Researcher: How does the starting antibody Fv sit on its target, the bacterial chromosome partitioning protein ParB?

Target: MLALRPTQFAIGMREVDRKTAKFRALGRKKLKAYLRRHPLPVVVGPGGVEHVVDGHHHLRACWEAGHRRVFIDVKADYSRLSSADFWVAMRKSSWTHLYDEFGGGPHRPQRLPEDIRGAADDAYRSLAWAVRRAGGFKKSAMLYAEFKWADFFRENLLIGHGVEAFDRAVKEGLRLCRSRESRRLPGAER

Starting design: VH: QVQLEQSGAEVKKPGSSVKVSCKASGPSINRSIISWVRQAPGQGLEWMGRIATVLGTANYAQKFQGRVTFTADKSTATSYMELRSLKSEDTAVYYCARRSRSDGHHGLGVWGLGTTVTVSS VL: DIVMTQSPLSLPVIPGEPASISCRSSQSLLDINGNNLLDWYLQKPGQSPQLLIYLASNRASGVPDRFSGSGSGTDFTLTISRVEAEDVGVYYCLQYLEGVTWTFGGGTKLEIK

Predicted complex (target, then binder):
Amino acid sequence: MLALRPTQFAIGMREVDRKTAKFRALGRKKLKAYLRRHPLPVVVGPGGVEHVVDGHHHLRACWEAGHRRVFIDVKADYSRLSSADFWVAMRKSSWTHLYDEFGGGPHRPQRLPEDIRGAADDAYRSLAWAVRRAGGFKKSAMLYAEFKWADFFRENLLIGHGVEAFDRAVKEGLRLCRSRESRRLPGAER
Amino acid sequence: QVQLEQSGAEVKKPGSSVKVSCKASGPSINRSIISWVRQAPGQGLEWMGRIATVLGTANYAQKFQGRVTFTADKSTATSYMELRSLKSEDTAVYYCARRSRSDGHHGLGVWGLGTTVTVSS
Amino acid sequence: DIVMTQSPLSLPVIPGEPASISCRSSQSLLDINGNNLLDWYLQKPGQSPQLLIYLASNRASGVPDRFSGSGSGTDFTLTISRVEAEDVGVYYCLQYLEGVTWTFGGGTKLEIK
Repeated sequence: MLALRPTQFAIGMREVDRKTAKFRALGRKKLKAYLRRHPLPVVVGPGGVEHVVDGHHHLRACWEAGHRRVFIDVKADYSRLSSADFWVAMRKSSWTHLYDEFGGGPHRPQRLPEDIRGAADDAYRSLAWAVRRAGGFKKSAMLYAEFKWADFFRENLLIGHGVEAFDRAVKEGLRLCRSRESRRLPGAER
Repeated sequence: QVQLEQSGAEVKKPGSSVKVSCKASGPSINRSIISWVRQAPGQGLEWMGRIATVLGTANYAQKFQGRVTFTADKSTATSYMELRSLKSEDTAVYYCARRSRSDGHHGLGVWGLGTTVTVSS
Repeated sequence: DIVMTQSPLSLPVIPGEPASISCRSSQSLLDINGNNLLDWYLQKPGQSPQLLIYLASNRASGVPDRFSGSGSGTDFTLTISRVEAEDVGVYYCLQYLEGVTWTFGGGTKLEIK
């Protein structure tokens, strides 16, 4: 599983933590059956290196739960491409998100972490996940929809400090979902 | 390119209040967190706090808690800083500032020209 | 509040020579991801401050490459490899840890000898 290369810099560690707790609550057989039903989409790149193109939170949660193997679904084989042509193809297919934990970028794909342990925590990505779960906006099929919401929240609120700060930020996020400024975001309620 | 246009200089008496405006103009006006920073004559920069203008939620540096109020008017893209119970020590240039879009981080890349507030009797 | 201490307070330099400015914080500025939450600003005479360096070591857009930032945790340095006359002004560091009052250093005035 650490041989799988990420295609994004950041994850929401609060979402990871919830998935980790779910995975730890399953027995070994039930977890394996669950993982088999939810294979990770992968693209094979230069040198035969496998890149995860979706499910980074799932992959990180498996690692945190102490599980070392995952099931994969190969979406494309670009092993014959040069590194430059590979990343052009990955961007064209929206199989990478080259923005860091502050929403900054785009960065060069050579800066991507070598394995899922290197994915950085973006608290606003966690906030987007939590606000969606609280009913603030609908799940969208658009790729990276929750990062678009993370950027919106990053620009319009500050997650403060302390044990209650994240819960207050979720309440503010729900209020932002009803603002005119959020109307064009993926999954926005009208 | 975003610009922050601030209101003109003010002369105030001790015990009064002042309200400084900061109007955002230009493309990408949707960046809505405004910081306020002041600088007394011959002194360094002092962060006063910030306002998230869409919801109107503000956070104040502890030193100013209770004396300062930040507000925002979304229809005019204008933020306001009101400082009450003015003292001579509040004589300063007051700046508004916000994040630059190009970096996507907390850096204050866009600054107003400043508003001089003089508190004297 | 986090105390930011700059040194020297005044830095006279000869054009073409290097300069270094120190900033020390009363506590670590590392976030959970290992980023240093520190900026450097220049205020030229009669002007508003301008961002030079963000996240301790990244040059802001349009900043010449003679400016560089280094350091980690509590100790930070701004270096100008070859000072030019236009670099005159007061340099400030800023810490911006989440959930605290942001604080500037006291400033370092760079002057031409």

Modeller: Every structure and binding effect here, however plausible, is a prediction rather than a measurement. Numbering is sequential along each chain; binder residues carry VH or VL, and the rest are ParB's.

VH Ile33 rests against Glu155, Asn156 and Leu157, and VH Arg99 forms a salt bridge with Glu155. VH Val54 and VH Leu55 cover the helical surface around Leu176. Both chains gather around Phe102 in a target loop, while VL Asn33 hydrogen-bonds to the Asp121 backbone.

Researcher: Where does the design with VH p.Arg50Lys, VH p.Leu55Phe and VL p.Asn35Phe land relative to the start?

Modeller: Far below it, by prediction. Originally, CDR-H2 sets VH Arg50 against Leu158 and VH Leu55 against Glu172, Arg175 and Leu176, while VL Asn35 in CDR-L1 hydrogen-bonds to Glu101. Phenylalanine cannot make that bond, but no reliable pose emerges to show which swap matters. The start remains the parent, the best design so far, on which the next is built.

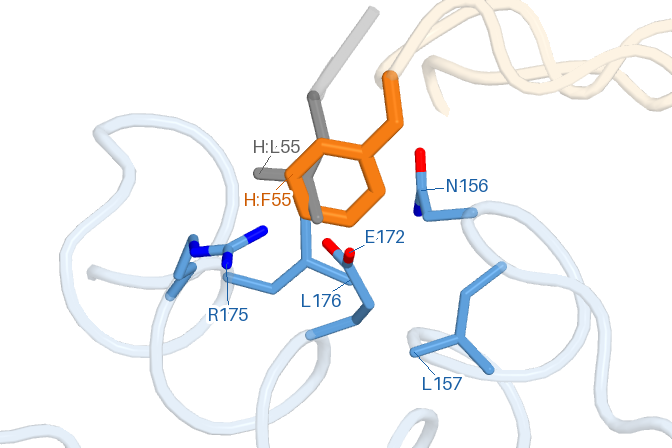
VH p.Leu55Phe, with the old side chain gray, the new one orange and target residues, including Glu172, Arg175 and Leu176, blue. In every panel, a dashed line is a polar contact in that particular model; some don't hold up in repeat predictions, and the text doesn't count them.

Researcher: Is binding preserved with VH p.Asp103Trp, VL p.Asn33Gly and VL p.Asn35Asp?

Modeller: No, predicted binding is greatly reduced. VH Asp103 in CDR-H3 only grazes Gly104, whereas both CDR-L1 asparagines make hydrogen bonds. Glycine removes the side chain lying against Ala120 and Asp121, and aspartate might repel Glu101, though the new pose is too uncertain to tell.

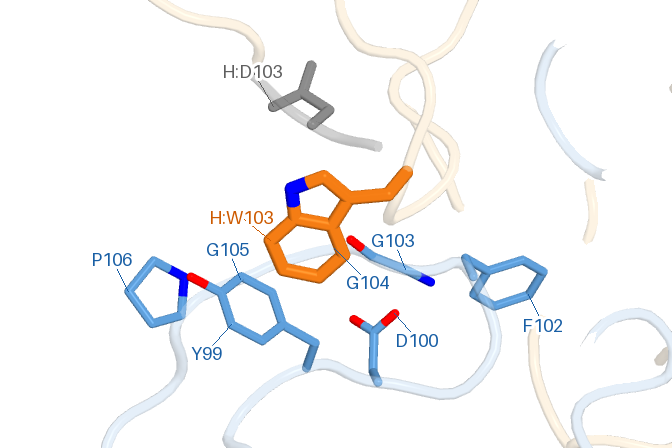
VH p.Asp103Trp, laid onto the parent's pose near Phe102 and Gly104.

Researcher: Following VH p.Arg31Ser, VH p.Val54Leu and VL p.Leu97Tyr, how does the binder compare with the parent?

Modeller: It is predicted to bind better and becomes the parent. VH Leu54 in CDR-H2 keeps valine's contacts with Asn156, Leu176 and Glu181 and also reaches Phe152. VH Ser31 in CDR-H1 only brushes Glu155, as arginine does, and neither residue at VL 97 in CDR-L3 holds a contact. Elsewhere, VH His105 gains a hydrogen bond to Glu155. Fuller hydrophobic packing by the longer leucine is a plausible reason, but the swaps come together.

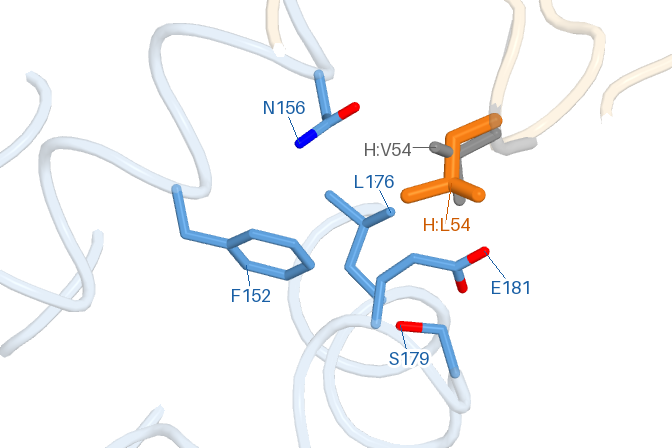
VH p.Val54Leu beside Phe152, Asn156, Leu176 and Glu181.

Researcher: Do VH p.Leu55Ile, VL p.Asn35Tyr and VL p.Tyr97Trp help or hurt?

Modeller: They hurt predicted binding badly. Isoleucine branches closer to the backbone than leucine and may fit the Leu176 helix differently. Tyrosine replaces the small amide bonded to Glu101, and tryptophan enlarges a residue with no stable contact. Without a dependable pose, the cause stays open.

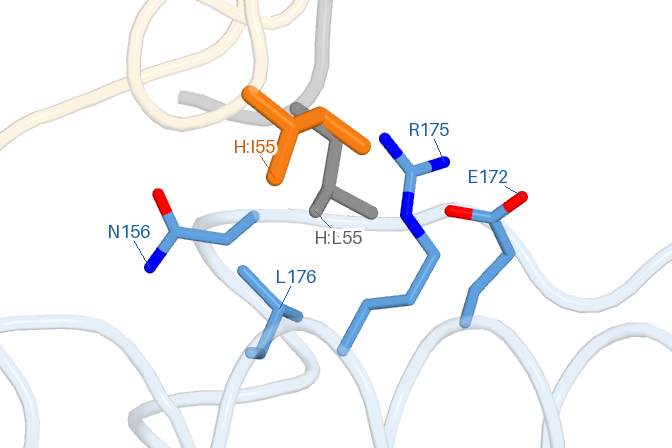
VH p.Leu55Ile beside Glu172, Arg175 and Leu176.

Researcher: Which direction does binding move with VH p.Arg50Lys, VL p.Ile32Gln and VL p.Asn33Asp?

Modeller: Sharply downward in the prediction. VH Lys50 still meets Leu158, but in CDR-L1, VL Gln32 loses a faint contact with Asp121, and VL Asp33 trades the backbone hydrogen bond for a negative charge near that same acid. The binder shifts, and VH His106 leaves Phe102. Repulsion plausibly contributes.

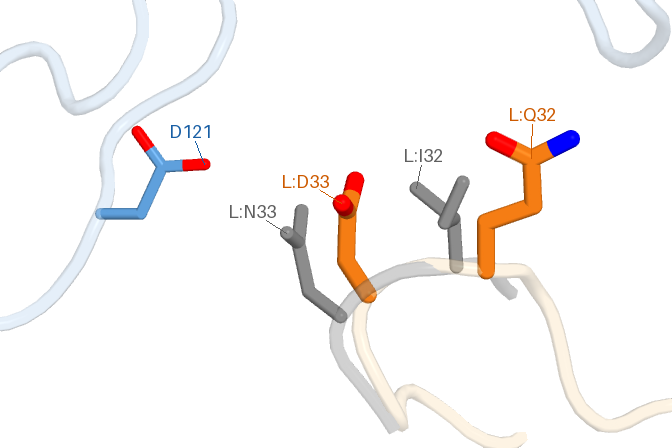
VL p.Asn33Asp and VL p.Ile32Gln near Asp121, with the parent laid onto the new pose.

Researcher: What do VH p.Leu55Lys, VH p.His105Ser and VL p.Asn33Ala do to the strength of the complex?

Modeller: They are predicted to weaken it greatly. Lysine brings charge where leucine lies against Leu176, serine may be too short for histidine's bond from CDR-H3 to Glu155, and alanine has no side-chain amide to offer Asp121. These are inferences, since no trustworthy pose results.

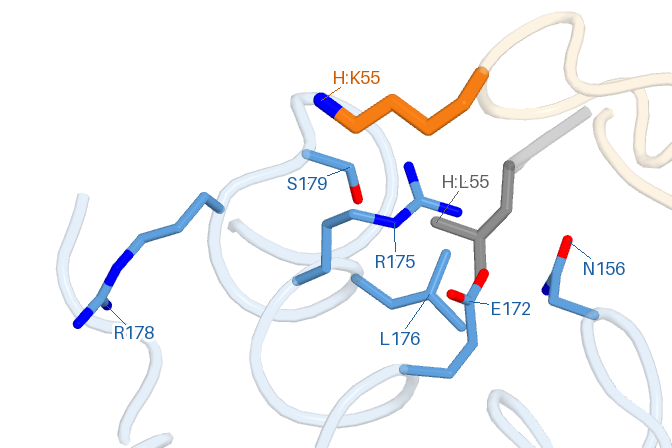
VH p.Leu55Lys near Glu172, Arg175, Leu176 and Arg178.

Researcher: Where does the design with VH p.Leu54Glu and VL p.Asn33Ser land?

Modeller: Far below the parent, as modelled. VH Glu54 touches Leu176 and Ser179 but loses Phe152 and Asn156, and its charge sits near the like-charged Glu181. VL Ser33 only skims Asp121, without the hydrogen bond. The binder shifts, and new bonds from VH Ser31 to Glu181 apparently cannot compensate.

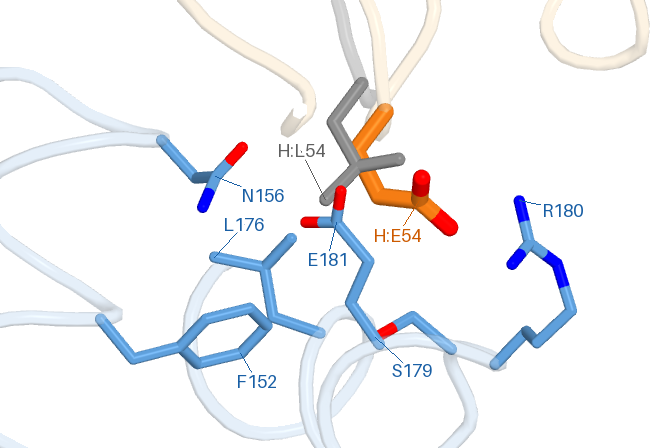
VH p.Leu54Glu among Phe152, Leu176, Ser179 and Glu181.

Researcher: Is binding preserved with VH p.His106Tyr, VL p.Asn33Glu and VL p.Tyr97Leu?

Modeller: No, it is predicted to fall steeply. VH Tyr106 in CDR-H3 keeps histidine's contact with Phe102, and VL Leu97 picks up His161. However, VL Glu33 puts an acid near Asp121 in place of the backbone bond, and VL Asn35 loses its bond to Glu101. That suggests a disturbed CDR-L1.

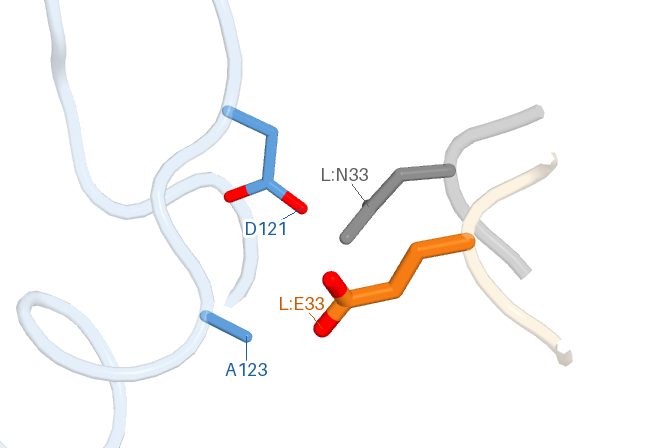
VL p.Asn33Glu near Asp121 and Ala123, with the parent laid onto the new pose.

Researcher: After VH p.Leu55Val and VL p.Asn33Lys, how does the binder compare?

Modeller: It is expected to bind far worse than the parent. Valine shortens the side chain facing the Leu176 helix, and lysine, though opposite in charge to Asp121, may not reproduce asparagine's bond to that residue's backbone. The pose is too uncertain to separate them.

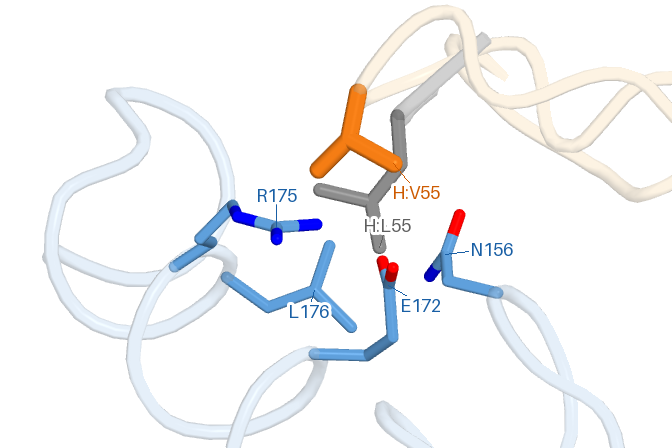
VH p.Leu55Val beside Glu172, Arg175 and Leu176.

Researcher: Do VH p.Asn30Gly and VL p.Asn33Asp help or hurt?

Modeller: They hurt predicted binding greatly. VH position 30 in CDR-H1 has no lasting contact before or after. VL Asp33 again gives up the backbone bond and brings like charge near Asp121, while VL Asn35 loses its bond to Glu101 and its packing against Phe102. The VL swap is the likelier cause, although glycine could also loosen its own loop.

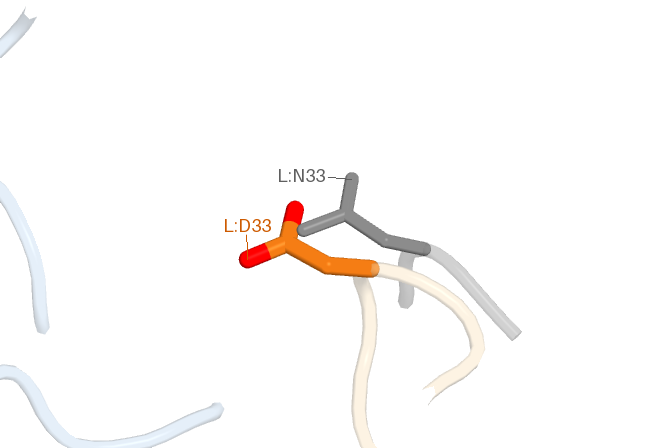
VL p.Asn33Asp, with the parent laid onto the new pose and no target residue near enough to draw.

Researcher: Which direction does binding move with VH p.Ser32Gly and VH p.Arg101Glu?

Modeller: It stays about flat in the prediction, so the parent is unchanged. Glycine in CDR-H1 grazes Glu155 and Asn156 as serine does. In CDR-H3, the VH Arg101 salt bridge and VH His105 hydrogen bond to Glu155 disappear, so both seem dispensable.

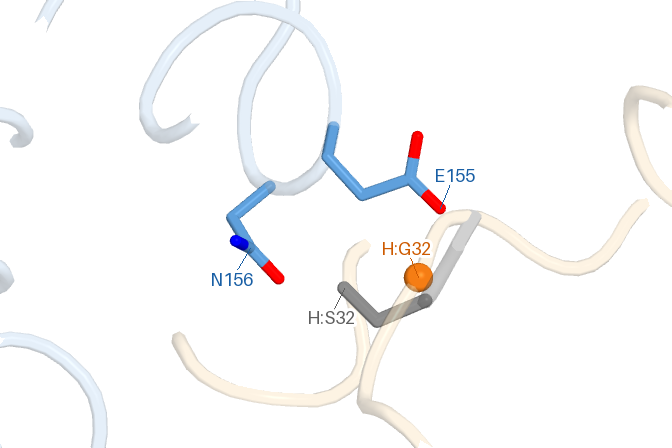
VH p.Ser32Gly beside Glu155 and Asn156.

Researcher: What do VH p.His106Tyr and VL p.Trp102Tyr do to the complex?

Modeller: They are predicted to strengthen it, and this design becomes the parent. VH Tyr106 keeps Phe102, adds packing against Tyr124 and Arg154, and hydrogen-bonds to Arg154, as suits a longer aromatic side chain tipped with a hydroxyl. VL position 102 in CDR-L3 has no stable contact either way, but VL Tyr97 gains a backbone hydrogen bond to His161, so an indirect contribution is possible.

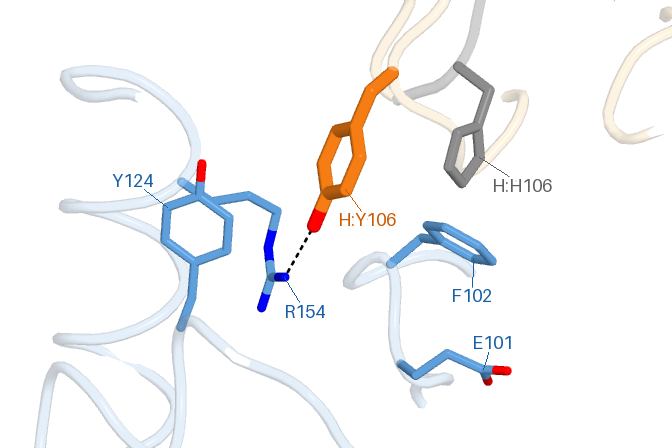
VH p.His106Tyr among Phe102, Tyr124 and Arg154.

Researcher: Where does the design with VL p.Leu37Glu and VL p.Leu55Tyr land?

Modeller: Far below the parent in predicted binding. Both leucines, in CDR-L1 and CDR-L2 respectively, lie against Phe102. Tyrosine keeps that contact and glutamate loses it, probably because a carboxylate is a poor partner for a nonpolar ring.

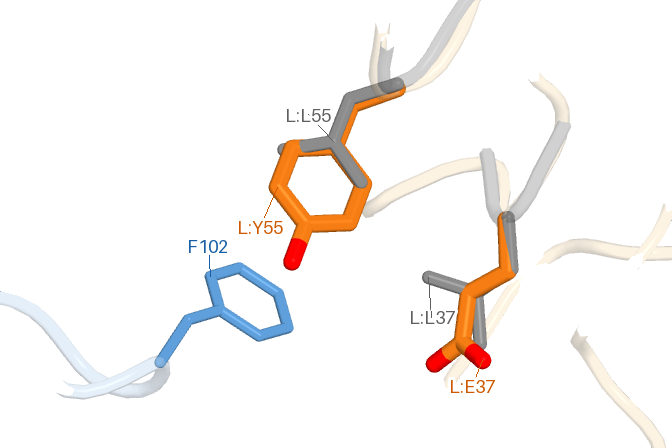
VL p.Leu55Tyr and VL p.Leu37Glu around Phe102.

Researcher: Is binding preserved with VH p.Arg50Lys and VH p.Arg101Tyr?

Modeller: Yes, essentially preserved as modelled, though neither swap is carried forward. Lysine keeps the Leu158 contact, while tyrosine gives up Glu155. This suggests the earlier losses involving VH Lys50 owe more to the accompanying swaps.

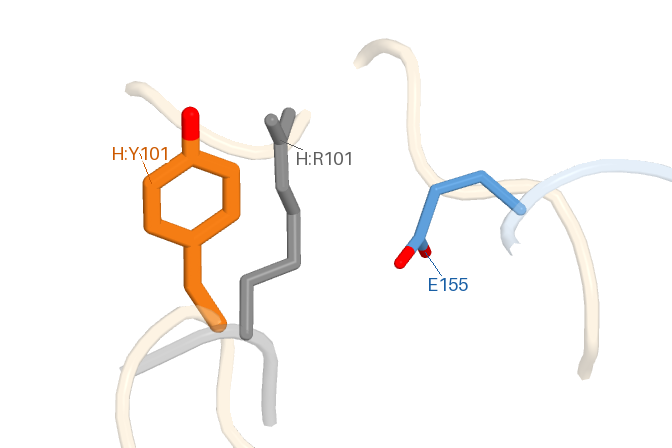
VH p.Arg101Tyr near Glu155.

Researcher: Following VH p.Asp103Tyr, VL p.Gly99Val and VL p.Val100Asp, how does the binder compare?

Modeller: It is predicted to bind comparably, and the parent stays. In CDR-L3, VL Val99 turns glancing contact into packing against Leu158, Ile159 and Gly160, while VL Asp100 loses valine's light touch on that loop. VH position 103 remains unengaged. The added packing brings no evident net gain.

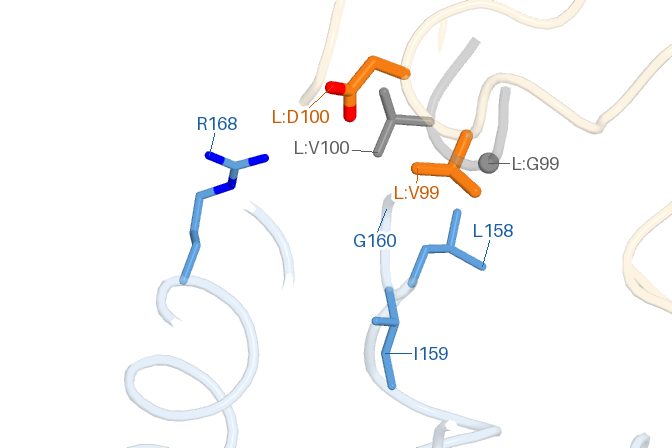
VL p.Gly99Val and VL p.Val100Asp near Leu158, Ile159 and Gly160.

Researcher: Do VH p.Asn30Lys, VL p.Asn33Arg and VL p.Tyr97Gln help or hurt?

Modeller: They hurt computed binding severely. VL Arg33 forms a salt bridge with Asp121 but loses the backbone bond, VL Gln97 scarcely reaches His161, and VH Lys30 loses a faint contact with Glu181. The binder shifts, costing VH Tyr106 its Phe102 contact and Arg154 bond. Opposite charge seems an insufficient substitute.

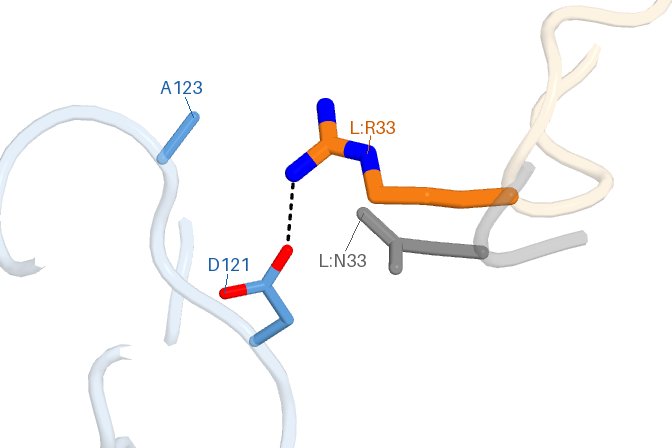
VL p.Asn33Arg near Asp121 and Ala123, with the parent laid onto the new pose.

Researcher: Which design is best overall?

Modeller: The one carrying VH p.Arg31Ser, VH p.Val54Leu, VH p.His106Tyr, VL p.Leu97Tyr and VL p.Trp102Tyr. It is predicted to bind better than the start, with a confidently modelled interface.

Final design: VH: QVQLEQSGAEVKKPGSSVKVSCKASGPSINSSIISWVRQAPGQGLEWMGRIATLLGTANYAQKFQGRVTFTADKSTATSYMELRSLKSEDTAVYYCARRSRSDGHYGLGVWGLGTTVTVSS VL: DIVMTQSPLSLPVIPGEPASISCRSSQSLLDINGNNLLDWYLQKPGQSPQLLIYLASNRASGVPDRFSGSGSGTDFTLTISRVEAEDVGVYYCLQYYEGVTYTFGGGTKLEIK

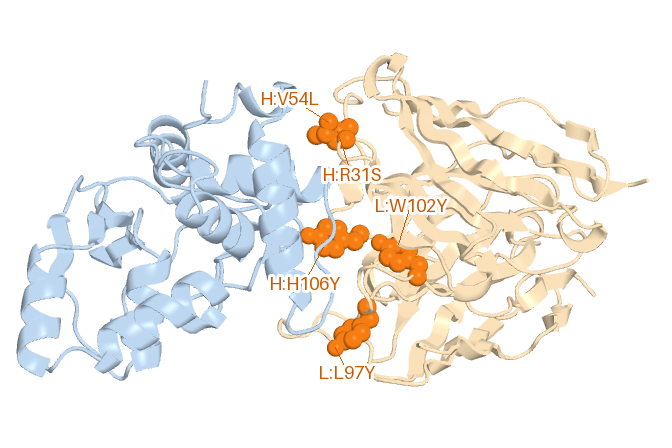
The final complex, with ParB pale blue, the binder pale orange and side chains that differ from the start as orange spheres.

Researcher: What does this target want from a binder?

Modeller: The predictions favor leucines at VH 54 and VH 55 against the helices around Phe152 and Leu176. Around Phe102, they favor nonpolar packing from VL Leu37 and VL Leu55, with VH Tyr106 reaching across to Arg154. VH Ile33 and VH Arg99 hold Glu155, and VL Tyr97 meets His161, while VH 101 tolerates change.

They also favor small neutral amides at VL 33 and VL 35, bonded to the Asp121 backbone and Glu101. Every design replacing either asparagine, or VH Leu55, fares far worse, although none changes just one residue. Above all, the predictions favor keeping those hydrogen bonds and avoiding acids at VL 33, VL 37 and VH 54.